A nanobody against a Flavobacteriaceae Arm DNA-binding domain

The starting design was a 121-residue nanobody modelled against an Arm DNA-binding domain-containing protein from Flavobacteriaceae, of which the sequence shown may be a single domain. No experimental measurements entered this work: the structures and the effects on binding were all computed predictions.

Target sequence: MNKHKIRVLFVIALNRIKKNNQAPIYCRITYNKKRKKFSTGIFINPDDWNSKQQIAKPPNKYKNLNTQLSLISQKINEAFLMLQILPNG

Starting nanobody: QVQLVESGGGLVQAGGSLRLSCAASGYTDNIILVGWFRQAPGKEREGVAAMDFIGGRTLYADSVKGRFTISRDKGKNTVYLQMDSLKPEDTATYYCAAYEVGVFSSKPYQWGQGTQVTVSS

Modelled complex:
């Protein structure tokens, strides 16, 4: 039943960049061939974002931000894993 | 962070029906999953039905498949569990739970306080 993978990707919305050069980070969730973006409430200077590695750089400057993104991804994966505990009658 | 309130529980004879409601309040735009769970006295809490808010897919435990239907009223921020053909073994406290994306979420699900369903023979 729950054979589809969940994928989490953080994306920068450059079209919503603020005057202080801060753009919002969205969390894009892909599940069962559908996707939807959700606000993280986190902002980043786009020059500091590495989309391939999915982290803000340099890591020592962004330790707290990168930890927050990691926790968001972990908790999403944990939430979808709980669907696997549905009993098989 | 969201707050959930279940309602609609009660006493019903076997073969009857009930509809449970899970009303969400607060900031609801970041809910990604809602599930219904149940716990009978002396038993572990078990999942009953779930709906993702990505594409709206529903999942059911085998014990309730074909009898229970999860649905959503997007305009009222309410998720329902329609329970048909009820059996005494469906007797339990029913909980809804929601998972939301956010920096401020400290746990996988936010839980309601539960509503009692009792099915008599």
């Amino acid at each position: 039943m729950n054979k589809h993978k969940i994928r989490v990707l953080f994306v920068i919305a450059l079209n919503r960049i603020k005057k202080n050069n801060q753009a919002p980070i969205y969390c894009r969730i892909t599940y069962n061939k559908k996707r939807k973006k959700f606000s993280t409430g986190i902002f980043i200077n786009p020059d500091d974002w590495n989309s391939k590695q999915q982290i803000a750089k340099p890591p020592n400057k962004y330790k707290n931000l990168n930890t927050q993104l990691s926790l968001i991804s972990q908790k999403i994966n944990e939430a979808f894993l709980m669907l696997q505990i549905l009993p098989n009658g | 962070q969201v707050q959930l309130v279940e309602s609609g529980g009660g006493l019903v004879q076997a073969g009857g029906s009930l509809r449970l409601s899970c009303a969400a309040s607060g900031y609801t735009d970041n809910i990604i999953l809602v599930g219904w769970f149940r716990q009978a006295p002396g038993k572990e809490r078990e999942g009953v039905a779930a709906m993702d808010f990505i594409g709206g897919r529903t999942l059911y435990a085998d014990s309730v498949k074909g009898r229970f239907t999860i649905s959503r009223d997007k305009g009222k921020n309410t998720v329902y569990l329609q329970m048909d053909s009820l059996k005494p073994e469906d007797t339990a406290t029913y909980y809804c739970a929601a998972y939301e994306v956010g920096v401020f979420s400290s746990k996988p699900y936010q839980w309601g306080q539960g509503t009692q369903v009792t099915v008599s023979s």

Residues are numbered sequentially along each chain, without an antibody numbering scheme. The nanobody lay across a largely hydrophobic surface formed by the target's strands and a neighbouring helix. In CDR1, I32 bridged target strand residues I29 and F38 and helix residues I76 and F80, while L33 rested on the helix and N30 hydrogen-bonded to the backbone of target S39. CDR2 set D52 against target Y31 and F80, I54 along the strands, and L59 on target L83. From CDR3, Y99 met the helix and V101 touched target F38 and I76. Each mutant was made from the current lead, the best design up to that point, and compared with it.

L59→V, in CDR2, increased predicted affinity. The leucine had touched target L83, and the shorter, branched valine reached both L83 and loop residue L86. Nanobody R57 also gained a contact with target H4 and a hydrogen bond to target Y31. A compact hydrophobic side chain may have let CDR2 settle more closely, and this mutant became the current lead.

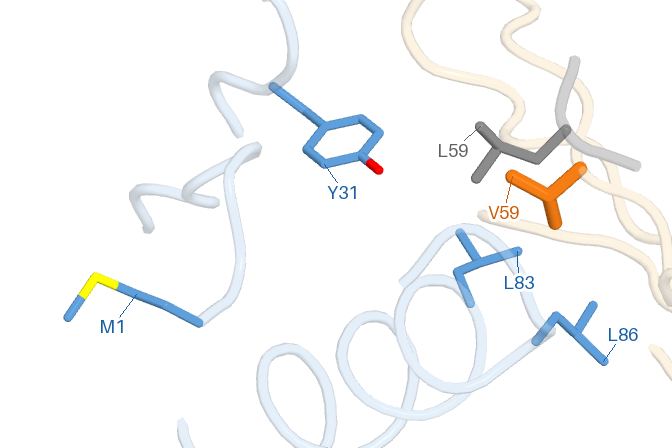
L59→V is shown near target Y31, L83 and L86, with the old side chain gray, the new one orange and target residues blue. Dashes in these pictures mark polar contacts in a single prediction; a bond that most other predictions lack is treated as absent in the text.

Y99→L, in CDR3, ranked worse than the current lead and was dropped. Both side chains touched target A79, but nanobody L33 lost its own contact with A79, and R57 lost its hydrogen bond to target Y31. In this background, removing the ring seemed to disturb other parts of the interface.

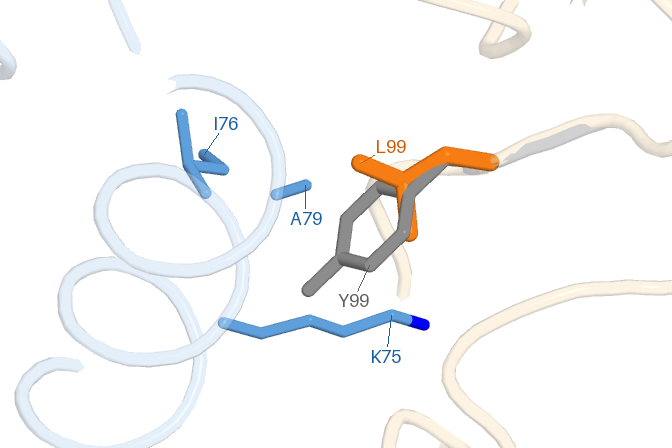
Y99→L is shown with target K75, I76 and A79.

A50→F + G55→A + P108→L scored above the current lead. In CDR2, F50 exchanged the alanine's contact with target L83 for M82 and L86, and A55 rested on target Y31 and K34, where glycine had only grazed K34. In CDR3, L108 lay against target K75, E78 and A79, whereas proline had made no consistent contact. Nanobody R57 and Y109 gained hydrogen bonds to the helix backbone, at target L83 and A79 respectively. Added nonpolar contact was a plausible cause, although no single mutation could be credited. All three were carried forward.

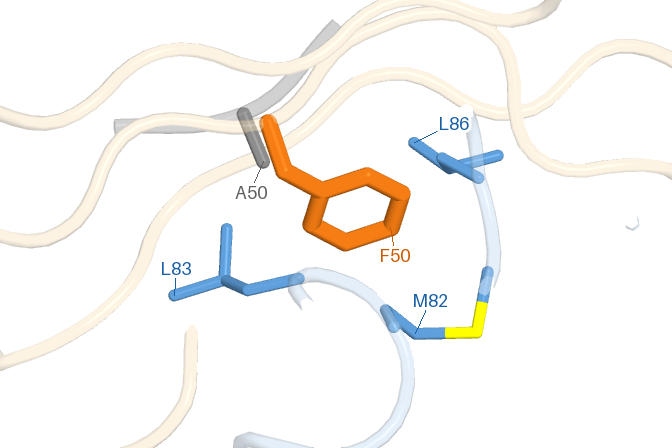
A50→F is shown with target M82, L83 and L86.

K107→E, in CDR3, left predicted affinity essentially unchanged. Neither residue made lasting contact with the target, which probably explains why reversing the charge mattered so little. The current lead kept its lysine.

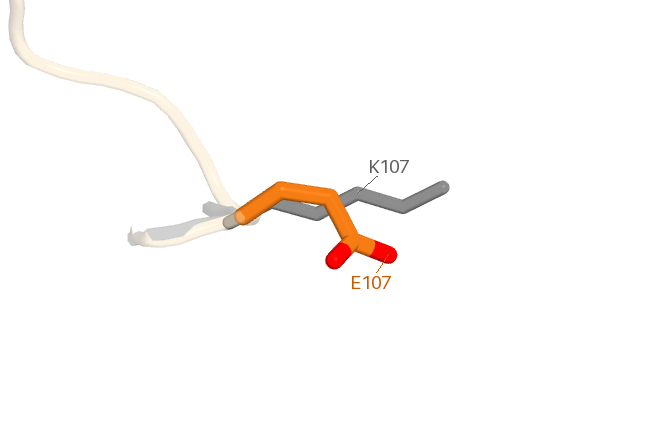
K107→E is shown with no target residue near enough to draw.

L33→I, in CDR1, ranked level with the current lead. Isoleucine covered the same target residues as leucine, A79, F80 and L83, while contacts elsewhere were both gained and lost. This patch of helix appeared to accept either isomer, and leucine stayed.

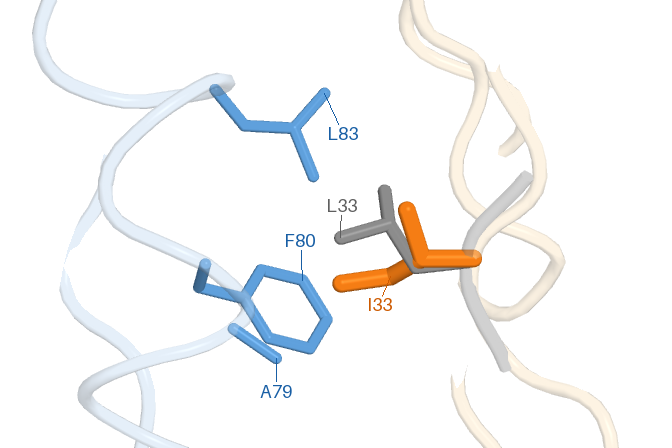
L33→I is shown with target A79, F80 and L83.

I32→K, at the adjacent CDR1 position, decreased predicted affinity sharply, and the mutant could not be placed reliably on the target. The isoleucine had nestled among target I29, F38, I76 and F80. Burying a charged amine among such residues would strip it of water without offering a polar partner, a likely reason for the result.

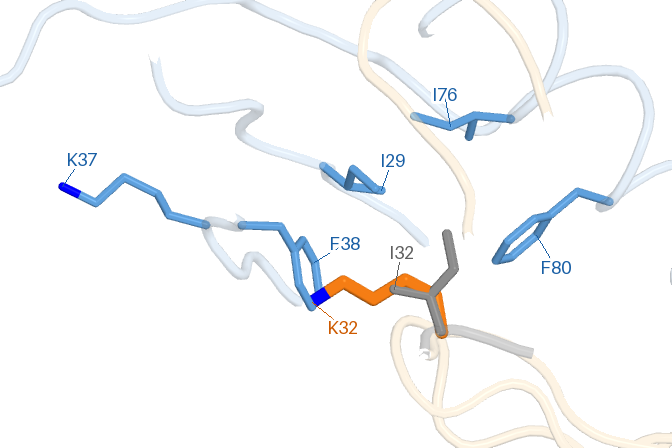
I32→K, laid onto the earlier design's pose, is shown with target I29, F38, I76 and F80.

V59→T scored below the current lead. Threonine has nearly the shape of valine and still touched target L83 and L86, so lost contacts did not account for the outcome. More likely, a hydroxyl suited these two leucines less well than the methyl it replaced.

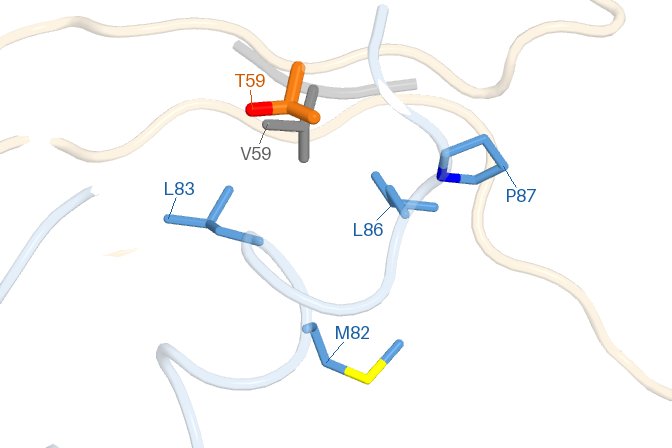
V59→T is shown with target M82, L83, L86 and P87.

F50→A + A55→G + R57→K, all in CDR2, ranked worse. The two reversions gave up firm contact with target M82 and L86 at position 50, and with target Y31 and K34 at position 55. The arginine had lain against target H4 and Y31 and hydrogen-bonded to Y31 and the backbone of L83, whereas lysine merely brushed target N32. Keeping the positive charge did not preserve those interactions, though the cost could not be divided among the three mutations.

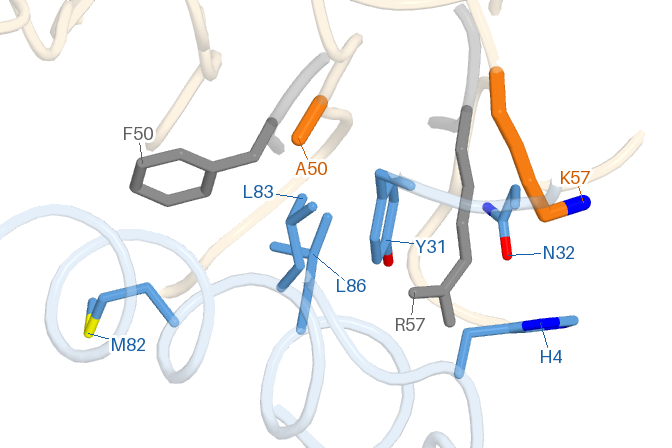
R57→K and F50→A are shown with target H4, Y31, N32, M82, L83 and L86.

I32→L + I54→F + V59→I scored far below the current lead, and the nanobody shifted on the target. L32 touched target I76 and A79 but no longer I29, F38 or F80. F54 spread along target residues I29 to Y31 and K34 to K36 but left F38, while I59 kept the valine's partners. Every replacement was hydrophobic, suggesting that shape mattered here as well as chemical class.

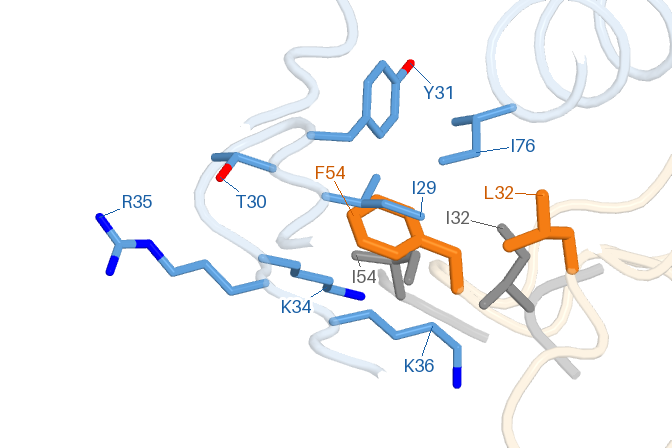
I54→F and I32→L are shown with target I29, Y31, K34, K36 and I76.

Y109→W, in CDR3, brought a large decrease in predicted affinity. The tyrosine had rested on target A79 and hydrogen-bonded to its backbone; tryptophan lost both interactions and touched target M82 instead. In CDR1, I32 came away from target I29 and F38, and N30 lost its bond to target S39. The bulkier ring may have pushed the nanobody out of register with the strands.

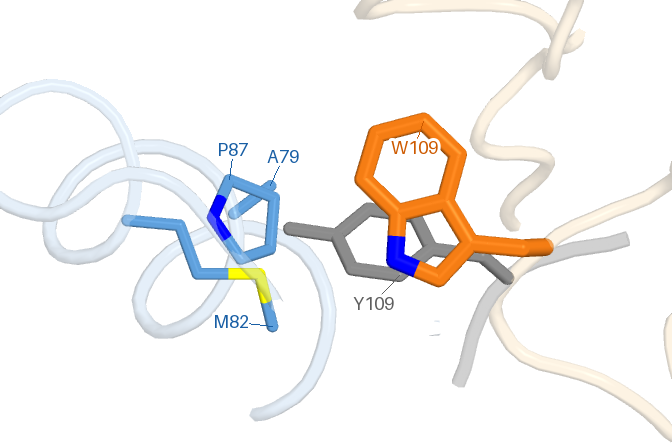
Y109→W is shown with target A79, M82 and P87.

D52→P, in CDR2, ranked much worse. The aspartate had sat against target Y31 and F80, while proline touched target L83 instead. Neighbouring nanobody residue F53 lost its backbone hydrogen bond to target K36, and nanobody I32 lost target I29. Proline restricts the backbone and lacks an amide hydrogen, so it may have distorted the loop that presented these residues.

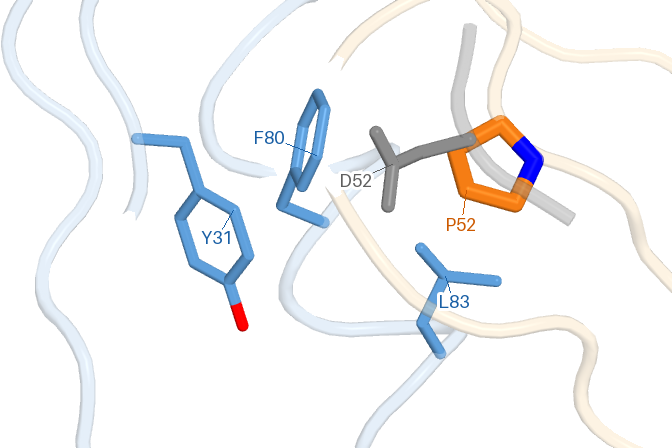
D52→P is shown with target Y31, F80 and L83.

I54→F, this time alone, decreased predicted affinity. Phenylalanine retained the isoleucine's partners, target I29, Y31, K34, K36 and F38, and added F80. However, nanobody I32 lost target I29 and I76, and A55 lost target Y31. The ring apparently gained its extra contact at its neighbours' expense.

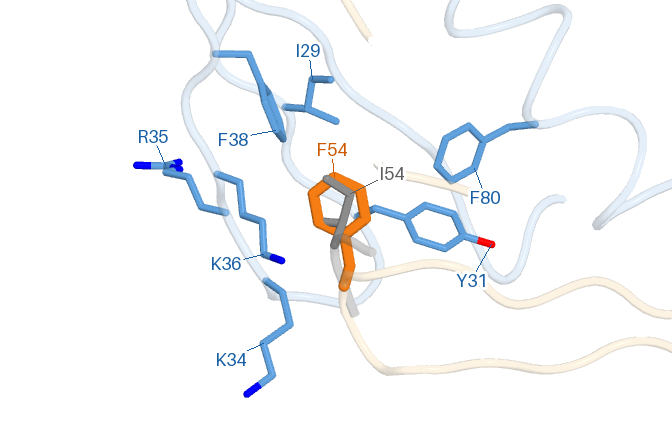
I54→F is shown with target I29, Y31, K34, K36, F38 and F80.

With I54→L, the design scored far below the current lead. Leucine kept target I29, Y31 and F38 but no longer reached K34 or K36, and the backbone bond from nanobody F53 to target K36 disappeared. As with phenylalanine, nanobody I32 lost target I76 and A55 lost target Y31. Both results suggested that isoleucine, which branches next to the backbone, fitted the strands in a way that kept its neighbours in place.

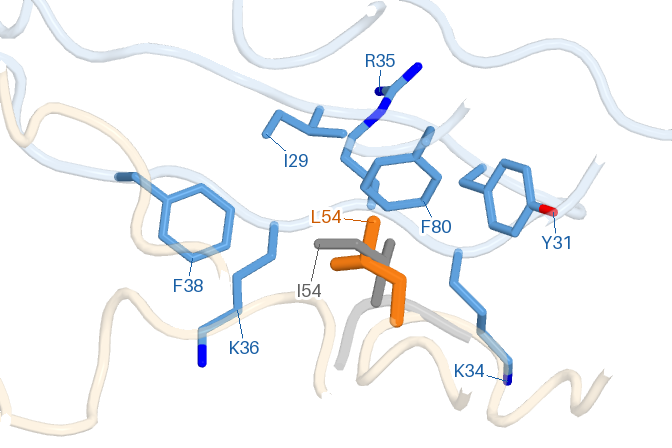
I54→L is shown with target I29, Y31, K34, K36, F38 and F80.

R57→P + F104→E + L108→F ranked far worse and gave no dependable model of the complex. The mutant removed the arginine's hydrogen-bonding group, placed a charge where CDR3 residue F104 had touched target Q68, L71 and I72, and enlarged the side chain facing target K75, E78 and A79. Any of these could have contributed.

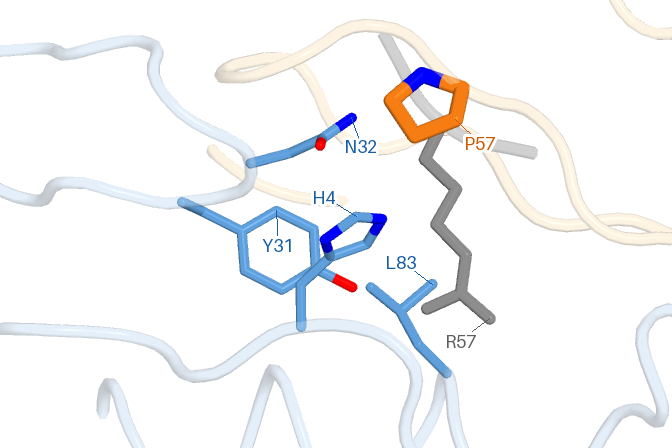
R57→P is shown with target H4, Y31, N32 and L83.

L108→F by itself decreased predicted affinity. The leucine had lain along target K75, E78 and A79, but phenylalanine found no stable contact, and nanobody F104 lost target Q68 and L71. The rigid ring may have been unable to lie against the helix as leucine did.

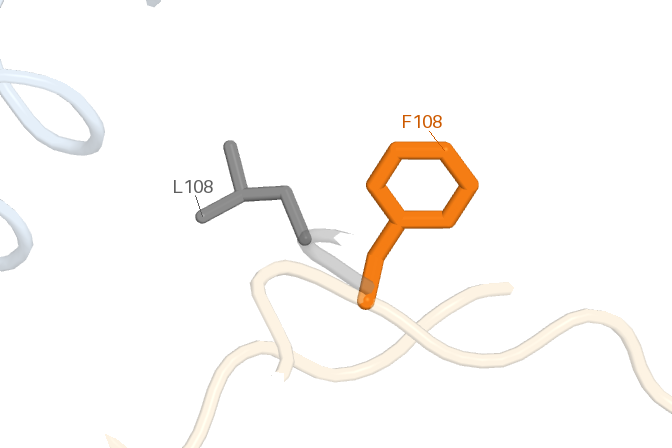
L108→F is shown with the old binder laid onto the new pose and no target residue near enough to draw.

V101→T, in CDR3, ranked worse than the current lead. Valine had touched target C27, F38 and I76, and threonine retained only F38. As at position 59, trading a methyl for a hydroxyl seemed ill-suited to nonpolar surroundings.

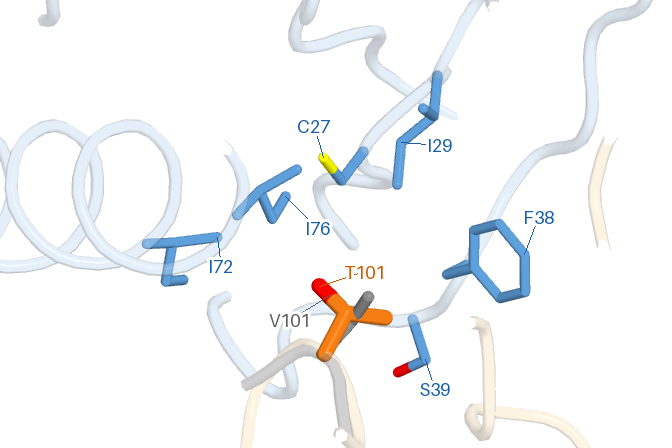
V101→T is shown with target C27, I29, F38, I72 and I76.

For D29→F + D52→T + G102→D, spread over all three CDRs, predicted affinity decreased greatly, and the binding orientation became uncertain. Nanobody D29 and G102 had only skimmed target F38 and I72 respectively, while D52 had been seated against target Y31 and F80. Without a trustworthy structure, the contacts could not show which mutation was responsible.

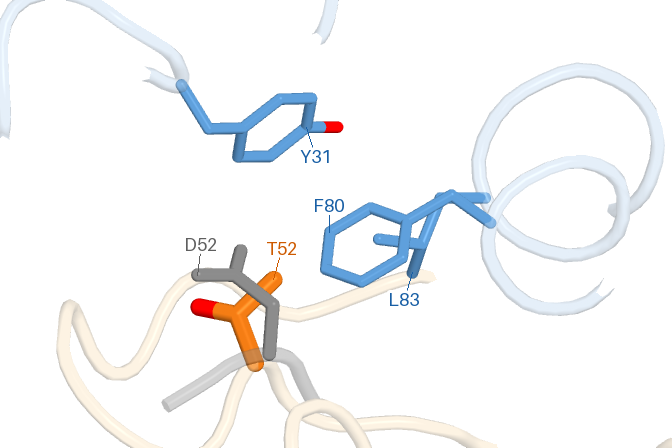
D52→T, laid onto the earlier design's pose, is shown with target Y31, F80 and L83.

Y99→L, now made in a lead carrying F50, A55 and L108, increased predicted affinity. The tyrosine had pressed on target K75, I76 and A79, whereas leucine touched these and F80 only lightly. Nanobody F50 moved from target M82 to L83, and nanobody L33 lost target A79. These contacts did not explain the gain. Since the same mutation had ranked worse earlier, its effect appeared to depend on the background, perhaps because L108 now covered the same stretch of helix. This mutant became the current lead.

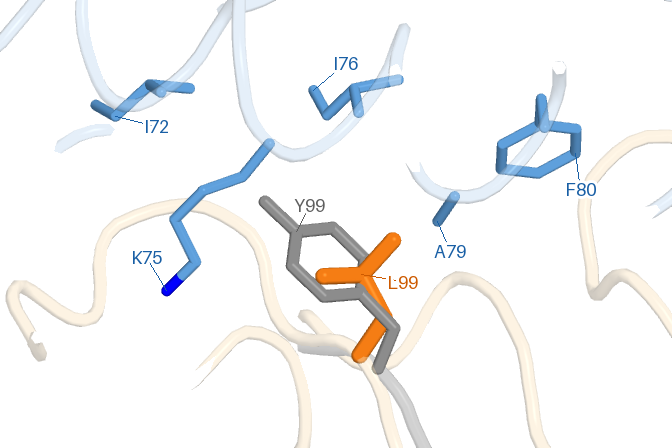
Y99→L is shown with target I72, K75, I76, A79 and F80.

L108→H scored below that lead. Histidine formed a hydrogen bond to target E78 but gave up the leucine's packing against K75, E78 and A79. Lysine and glutamate offer nonpolar stems as well as charged tips, and covering those stems was apparently worth more than the new bond. As with phenylalanine, a ring did not reproduce the leucine's fit.

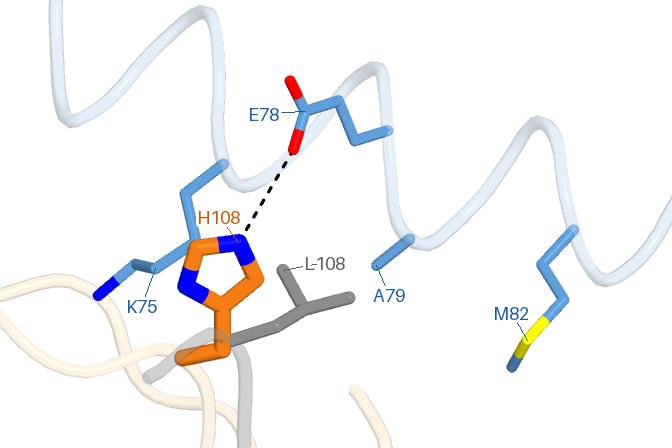
L108→H is shown with target K75, E78, A79 and M82.

The best design overall therefore carried A50→F + G55→A + L59→V + Y99→L + P108→L. It ranked far better than the starting nanobody, and its interface was predicted with confidence.

Final nanobody: QVQLVESGGGLVQAGGSLRLSCAASGYTDNIILVGWFRQAPGKEREGVAFMDFIAGRTVYADSVKGRFTISRDKGKNTVYLQMDSLKPEDTATYYCAALEVGVFSSKLYQWGQGTQVTVSS

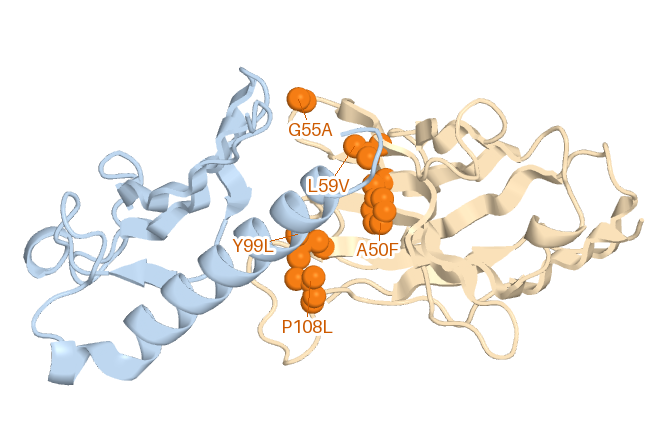
The whole final complex is shown with the target pale blue, the nanobody pale orange and the side chains that differ from the start as orange spheres.

The predictions favored a binder that covered the target's strands and helix with closely fitted nonpolar side chains. At the centre, target I29, Y31, F38, I76 and F80 were best served by isoleucines at nanobody positions 32 and 54, with V101 alongside. Along the helix and the following loop, the models favored leucine or isoleucine at nanobody position 33, valine at 59, and leucine at 108 against target K75, E78 and A79. F50 and A55 added contact, though neither was tested alone, and leucine was preferred at 99 only in the later background. Polar residues had a place too: nanobody N30 bonded to the backbone of target S39, D52 lay against target Y31 and F80, and R57 bonded to target Y31.

The predictions disfavored a charge at nanobody position 32, threonine in place of valine at 59 or 101, proline at 52, leucine or phenylalanine at 54, phenylalanine or histidine at 108, and tryptophan in place of Y109. Across this surface, they favored side chains that fitted their own site while leaving their neighbours' contacts intact.